# Swapping side chains in a minibinder against a Streptomyces flavoprotein

A tryptophan, with a second one a helical turn away, was the most distinctive residue at this site on the target, a Streptomyces flavoprotein. All structures and binding outcomes here were computed predictions, not assay results.

Target sequence: MTAAAPEFTGERLIVMATGGIQTTLLPTWLDWLRTNYPATHVRCVLTPSALRFTTPLACSAFSGGQQPLTDTWNQDIDHAVHVELADWADGIIVHPATFHTVTRLALGITDTPMTLALQCTSAPVVVCPALPPGGSDSPAYRANVATLAERPRTAVLPPTQGVSTSTGRTQIGTAAFFPHALTALEDLKETL

Starting minibinder, 63 residues: HPDDSEEEQEEFWRLMAEFEDELYDIIDDYADDGDDDDDIQEALSREFQEIQRRYQEERRRLR

Each trial altered the best design so far, called the baseline. Swaps were always in the binder.

## Trial 1: arginine in place of Phe48

Arginine in place of Phe48, in helix 2, was predicted to outperform the baseline. The starting design had no reliable placement on the target, whereas this one docked with Arg48 against target Thr24. A flexible side chain with a polar tip may have suited that neighbour better than a rigid ring. The swap was kept.

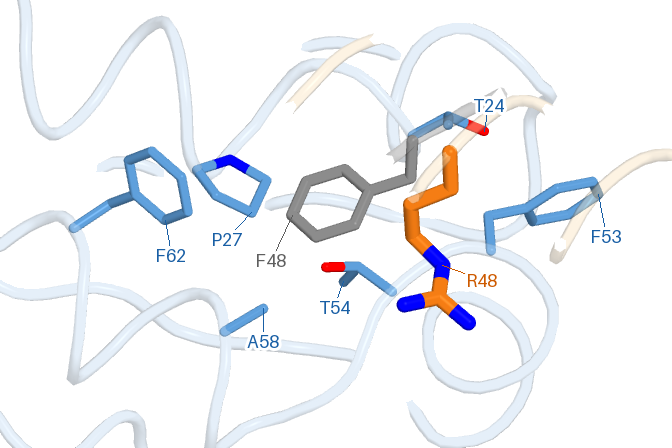
Arginine (orange) in place of Phe48 (gray), with target residues including Thr24, Phe53 and Thr54 in blue. Each close-up shows one of several predicted models, with close polar atoms joined by dashes; the text follows the consensus of the predictions, so the two can differ.

## Trial 2: threonine in place of Ile51

With threonine in place of Ile51, the predicted verdict was severely impaired binding. Ile51, in helix 2, had rested against target Leu25, and the variant had no dependable docking. Threonine is smaller and carries a hydroxyl, probably a poor partner for leucine. Isoleucine stayed.

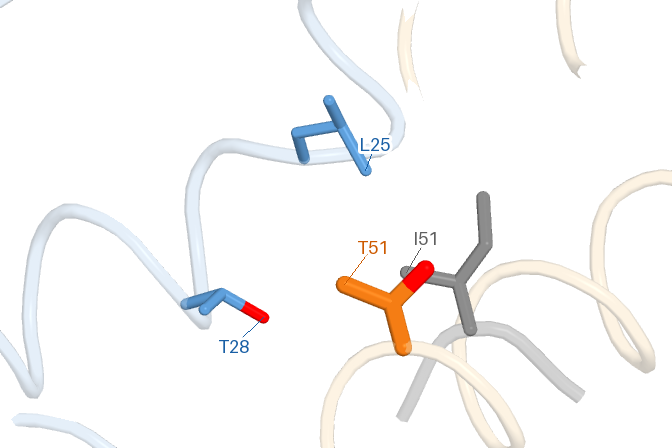
Threonine in place of Ile51, with target Leu25 and Thr28.

## Trial 3: tyrosine in place of Phe19, aspartate in place of Glu20, isoleucine in place of Arg59

The computed change in binding for these three swaps was a large decrease. In helix 1, Phe19 and Glu20 had touched target Leu25, with Glu20 also hydrogen bonding to target Gln22. In helix 2, Arg59 had formed a salt bridge with target Asp31 and a hydrogen bond with target Thr35. No convincing placement remained, and no single swap could be blamed. All were dropped.

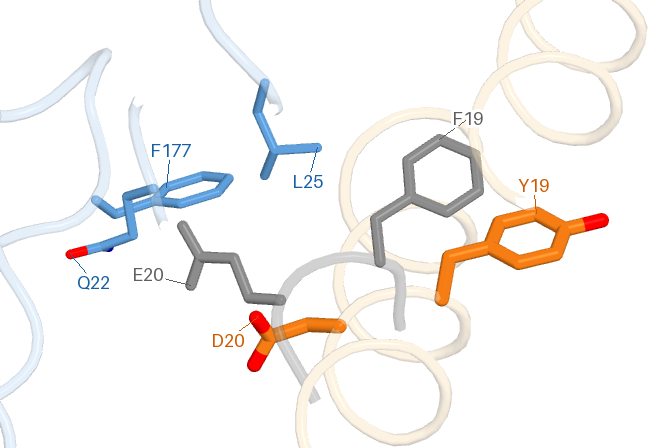
Aspartate in place of Glu20 and tyrosine in place of Phe19, overlaid on the earlier pose, with target Gln22, Leu25 and Phe177.

## Trial 4: aspartate in place of Trp13

With aspartate in place of Trp13, modelled affinity worsened sharply. This helix 1 tryptophan had lain against target Met1, Trp29, Trp32, Phe177 and Pro179. The variant could not be placed reliably, suggesting that this baseline depended on the broad ring's nonpolar contacts. Tryptophan stayed.

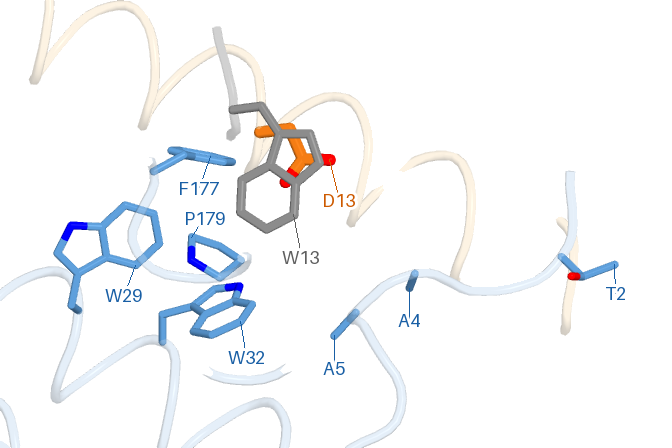
Aspartate in place of Trp13, with target Trp29, Trp32, Phe177 and Pro179.

## Trial 5: valine in place of Phe12, aspartate in place of Trp13, tyrosine in place of Leu62

This trio was predicted to underperform the baseline badly. It removed neighbouring helix 1 rings that had both met target Trp29 and Trp32, while Leu62, in helix 2, had no consistent partner. Lost aromatic packing plausibly explained the uncertain docking that followed, though the valine and tyrosine were never tested alone. Nothing was kept.

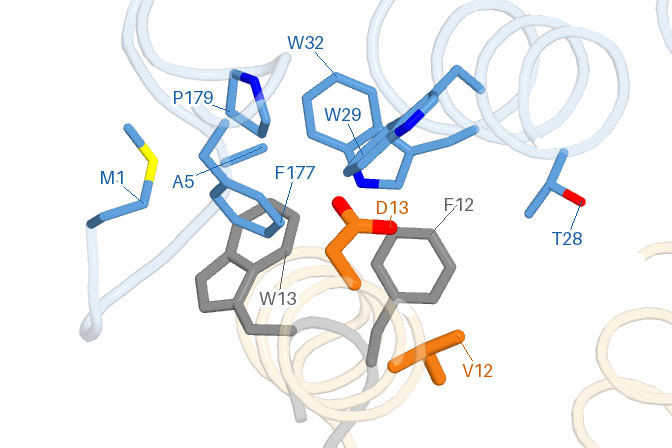
Aspartate in place of Trp13 and valine in place of Phe12, overlaid on the earlier pose, with target Trp29, Trp32 and Phe177.

## Trial 6: leucine in place of Ala17, isoleucine in place of Leu44, alanine in place of Gln52

Once these three swaps were introduced, the predicted verdict was improved binding. In helix 1, Leu17 reached target Phe177, where alanine had made no lasting contact. In helix 2, Ile44 still met target Ile21 and Phe53, and Ala52 still met target Phe62.

Elsewhere, binder Gln41 picked up target Arg52, and binder Arg48 gained target Thr54 and a hydrogen bond to the backbone of target Phe53. Binder Glu6 lost target Ala3. Extra nonpolar coverage may have helped, but the credit belonged to the set, which was carried forward.

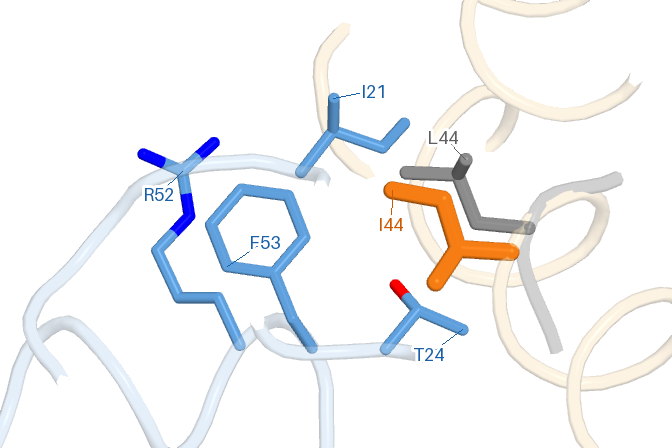
Isoleucine in place of Leu44, with target Ile21, Thr24, Arg52 and Phe53.

## Trial 7: threonine in place of Ile51

For threonine in place of Ile51 on the updated baseline, the computed change in binding was a steep decrease. Isoleucine had again been touching target Leu25, and the variant again lacked a trustworthy placement. The contacts gained elsewhere apparently could not cover for it, so Ile51 remained.

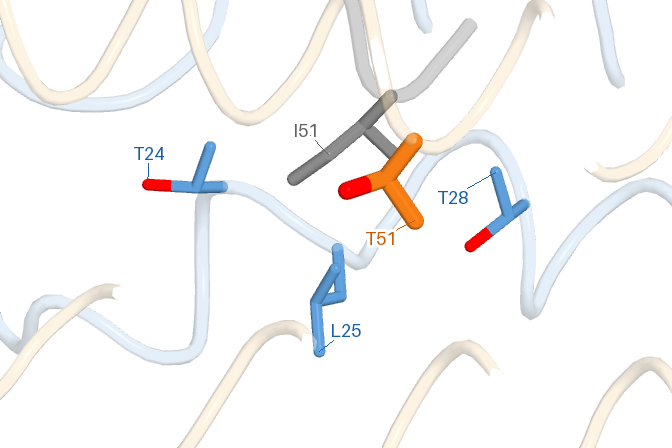
Threonine in place of Ile51, overlaid on the earlier pose, with target Thr24, Leu25 and Thr28.

## Trial 8: histidine in place of Tyr55

With histidine in place of Tyr55, predicted affinity worsened greatly. From helix 2, tyrosine had leaned on target Thr28, Asp31 and Phe62 while hydrogen bonding to Asp31. Docking became uncertain, perhaps because the smaller, more polar ring could not span those partners. The swap was discarded.

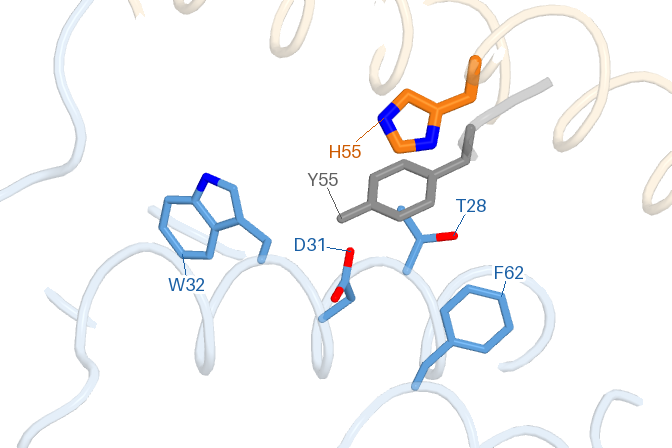
Histidine in place of Tyr55, with target Thr28, Asp31, Trp32 and Phe62.

## Trial 9: leucine in place of Ile27

Leucine in place of Ile27, in helix 1, was predicted to outperform the baseline. Both side chains met target Ile21, and binder Leu17 gained a contact with target Met1. The contacts explained little, although leucine's greater preference for helices could have contributed. This became the baseline.

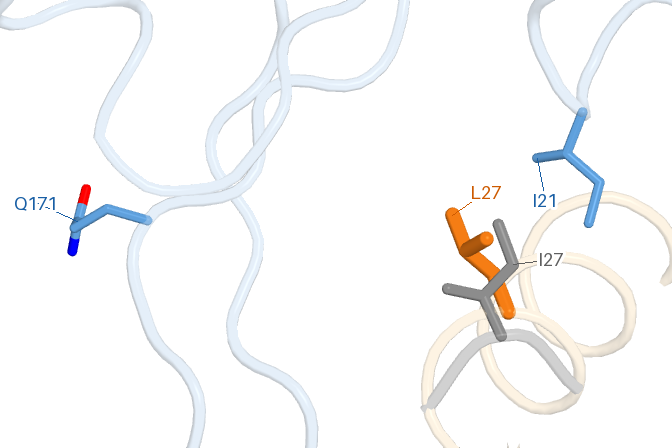
Leucine in place of Ile27, with target Ile21 and Gln171.

## Trial 10: histidine in place of Tyr55

With histidine in place of Tyr55 on this baseline, the predicted verdict was heavily impaired binding. This time the variant docked. Histidine kept target Thr28 and the hydrogen bond to target Asp31, but lost the packing against target Asp31 and Phe62. Binder Gln9 also lost target Ala3 and Asn36. The hydrogen bond alone seemed insufficient, and tyrosine stayed.

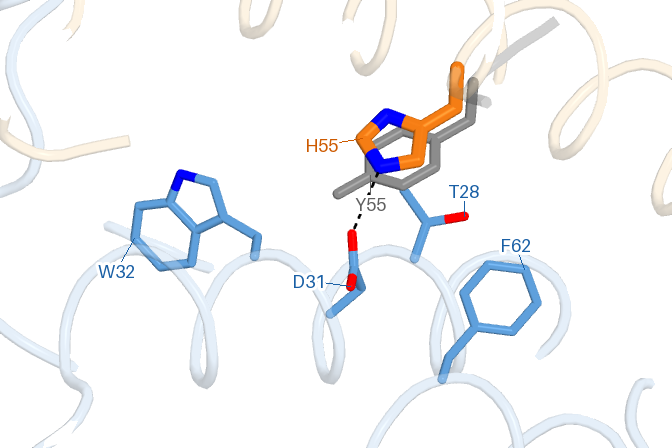
Histidine in place of Tyr55, shown with target Thr28, Asp31 and Phe62.

## Trial 11: phenylalanine in place of Ile40, lysine in place of Arg59

The computed change in binding for these two helix 2 swaps was an increase. Ile40 had lacked a regular partner, whereas Phe40 reached target Phe53. Lys59 preserved arginine's salt bridge to target Asp31. The new contact between rings was a plausible cause, but neither swap was isolated. Both were kept.

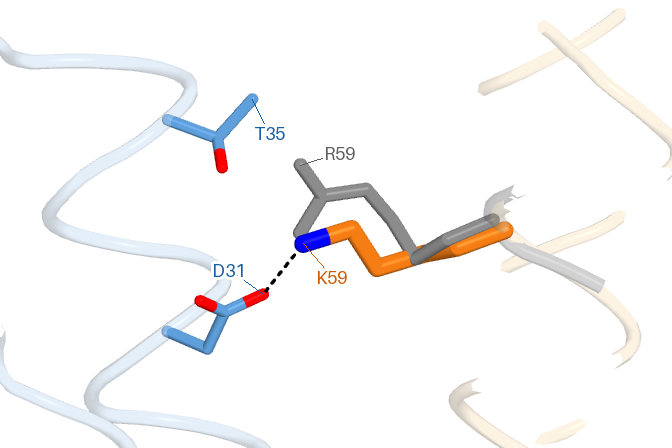
Lysine in place of Arg59, with target Asp31 and Thr35.

## Trial 12: aspartate in place of Trp13, histidine in place of Tyr55

With these two swaps together, modelled affinity worsened drastically. Trp13 had been covering target Phe177 and Pro179, and Tyr55 target Thr28, Asp31 and Phe62. No credible docking remained. Histidine's earlier showings suggested that it could have accounted for the drop by itself. The baseline stood.

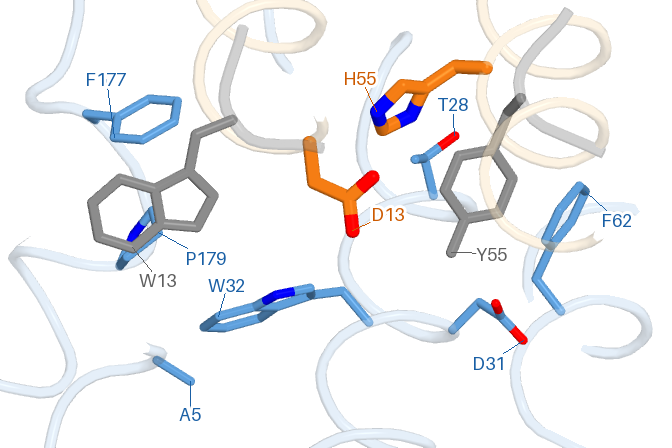
Aspartate in place of Trp13 and histidine in place of Tyr55, overlaid on the earlier pose, with target Asp31, Phe62, Phe177 and Pro179.

## Trial 13: glutamine in place of Glu10, aspartate in place of Trp13

This helix 1 pair was predicted to roughly match the baseline. Gln10 only grazed target Ala3, which glutamate had rested against. Asp13 lost target Pro179 but kept Phe177 and hydrogen bonded to target Thr2, including its backbone. Binder Gln9 lost hydrogen bonds to target Trp32 and Asn36, and binder Phe12 lost target Thr28.

The new polar contacts may have offset those losses, so tryptophan was not indispensable in every setting. Removing the negative charge a turn from Asp13 might also have helped, but aspartate was not tried alone on this baseline. Neither swap was adopted.

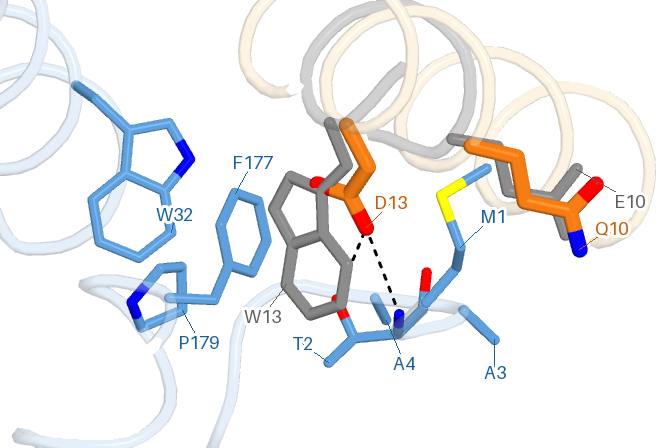
Aspartate in place of Trp13 and glutamine in place of Glu10, with target Thr2, Ala3, Phe177 and Pro179.

## Trial 14: leucine in place of Met16

With leucine in place of Met16, the predicted verdict was impaired binding. From helix 1, methionine had touched target Leu25, Thr28, Trp29 and Phe177, of which leucine kept only the aromatics. Binder Phe12 lost target Thr28 and Trp29, and binder Gln9 its hydrogen bond to target Trp32. The flexible, unbranched chain probably fitted better, and it stayed.

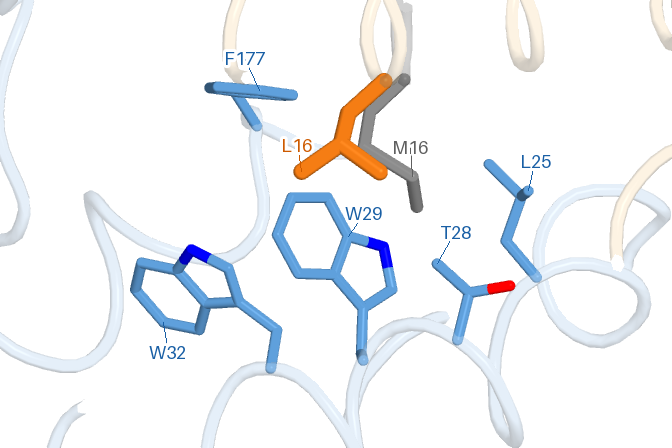
Leucine in place of Met16, with target Leu25, Thr28, Trp29 and Phe177.

## Trial 15: alanine in place of Ser5, glutamine in place of Glu10

The computed change in binding for these two helix 1 swaps was essentially none. Position 5 had no persistent target contact either way, and Gln10 merely brushed target Ala3, where glutamate had packed. Both positions seemed peripheral, and the baseline was retained.

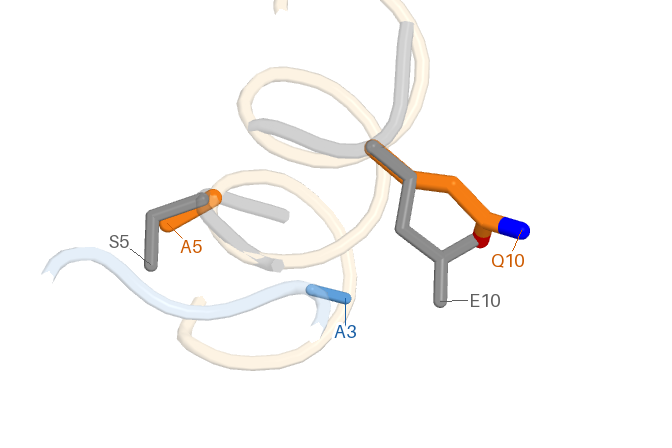
Glutamine in place of Glu10 and alanine in place of Ser5, with target Ala3.

## What this target wanted from a binder

The best design came from trial 11 and carried Leu17, Leu27, Phe40, Ile44, Arg48, Ala52 and Lys59. It had a confidently modelled interface and was predicted to bind far better than the start.

Final sequence: HPDDSEEEQEEFWRLMLEFEDELYDILDDYADDGDDDDDFQEAISRERQEIARRYQEEKRRLR

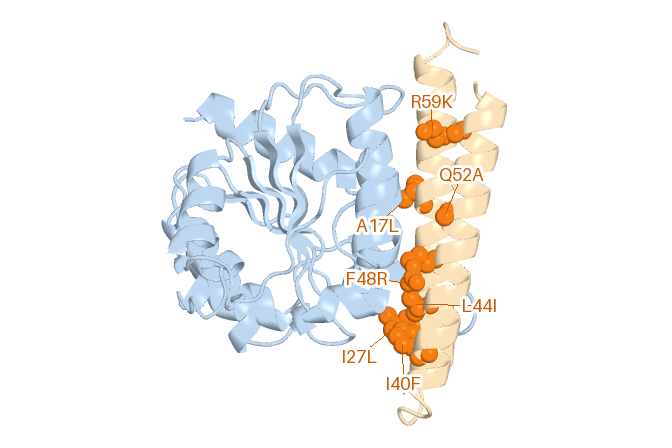
The whole final complex, with the target pale blue, the binder pale orange and side chains that differ from the start as orange spheres.

The predictions favored broad nonpolar coverage from both helices. Binder Phe12, Trp13, Met16 and Leu17 covered the target's aromatic patch of Trp29, Trp32 and Phe177. Binder Phe19 and Ile51 met target Leu25, while binder Leu27, Phe40 and Ile44 covered target Ile21 and Phe53. Several of these were only changed in groups, so their individual worth remained uncertain.

Among the binder's polar residues, the predictions favored arginine at 48, near the backbone of target Phe53, and tyrosine at 55, spanning target Asp31 and Phe62. The best design also kept a positive charge at 59 for target Asp31, and Glu20 for target Gln22.

The choices to avoid, by these predictions, were phenylalanine at 48, threonine at 51, histidine at 55 and leucine at 16. Aspartate at 13 was risky, tolerated only alongside Gln10 on a late baseline, and even there it brought no predicted gain.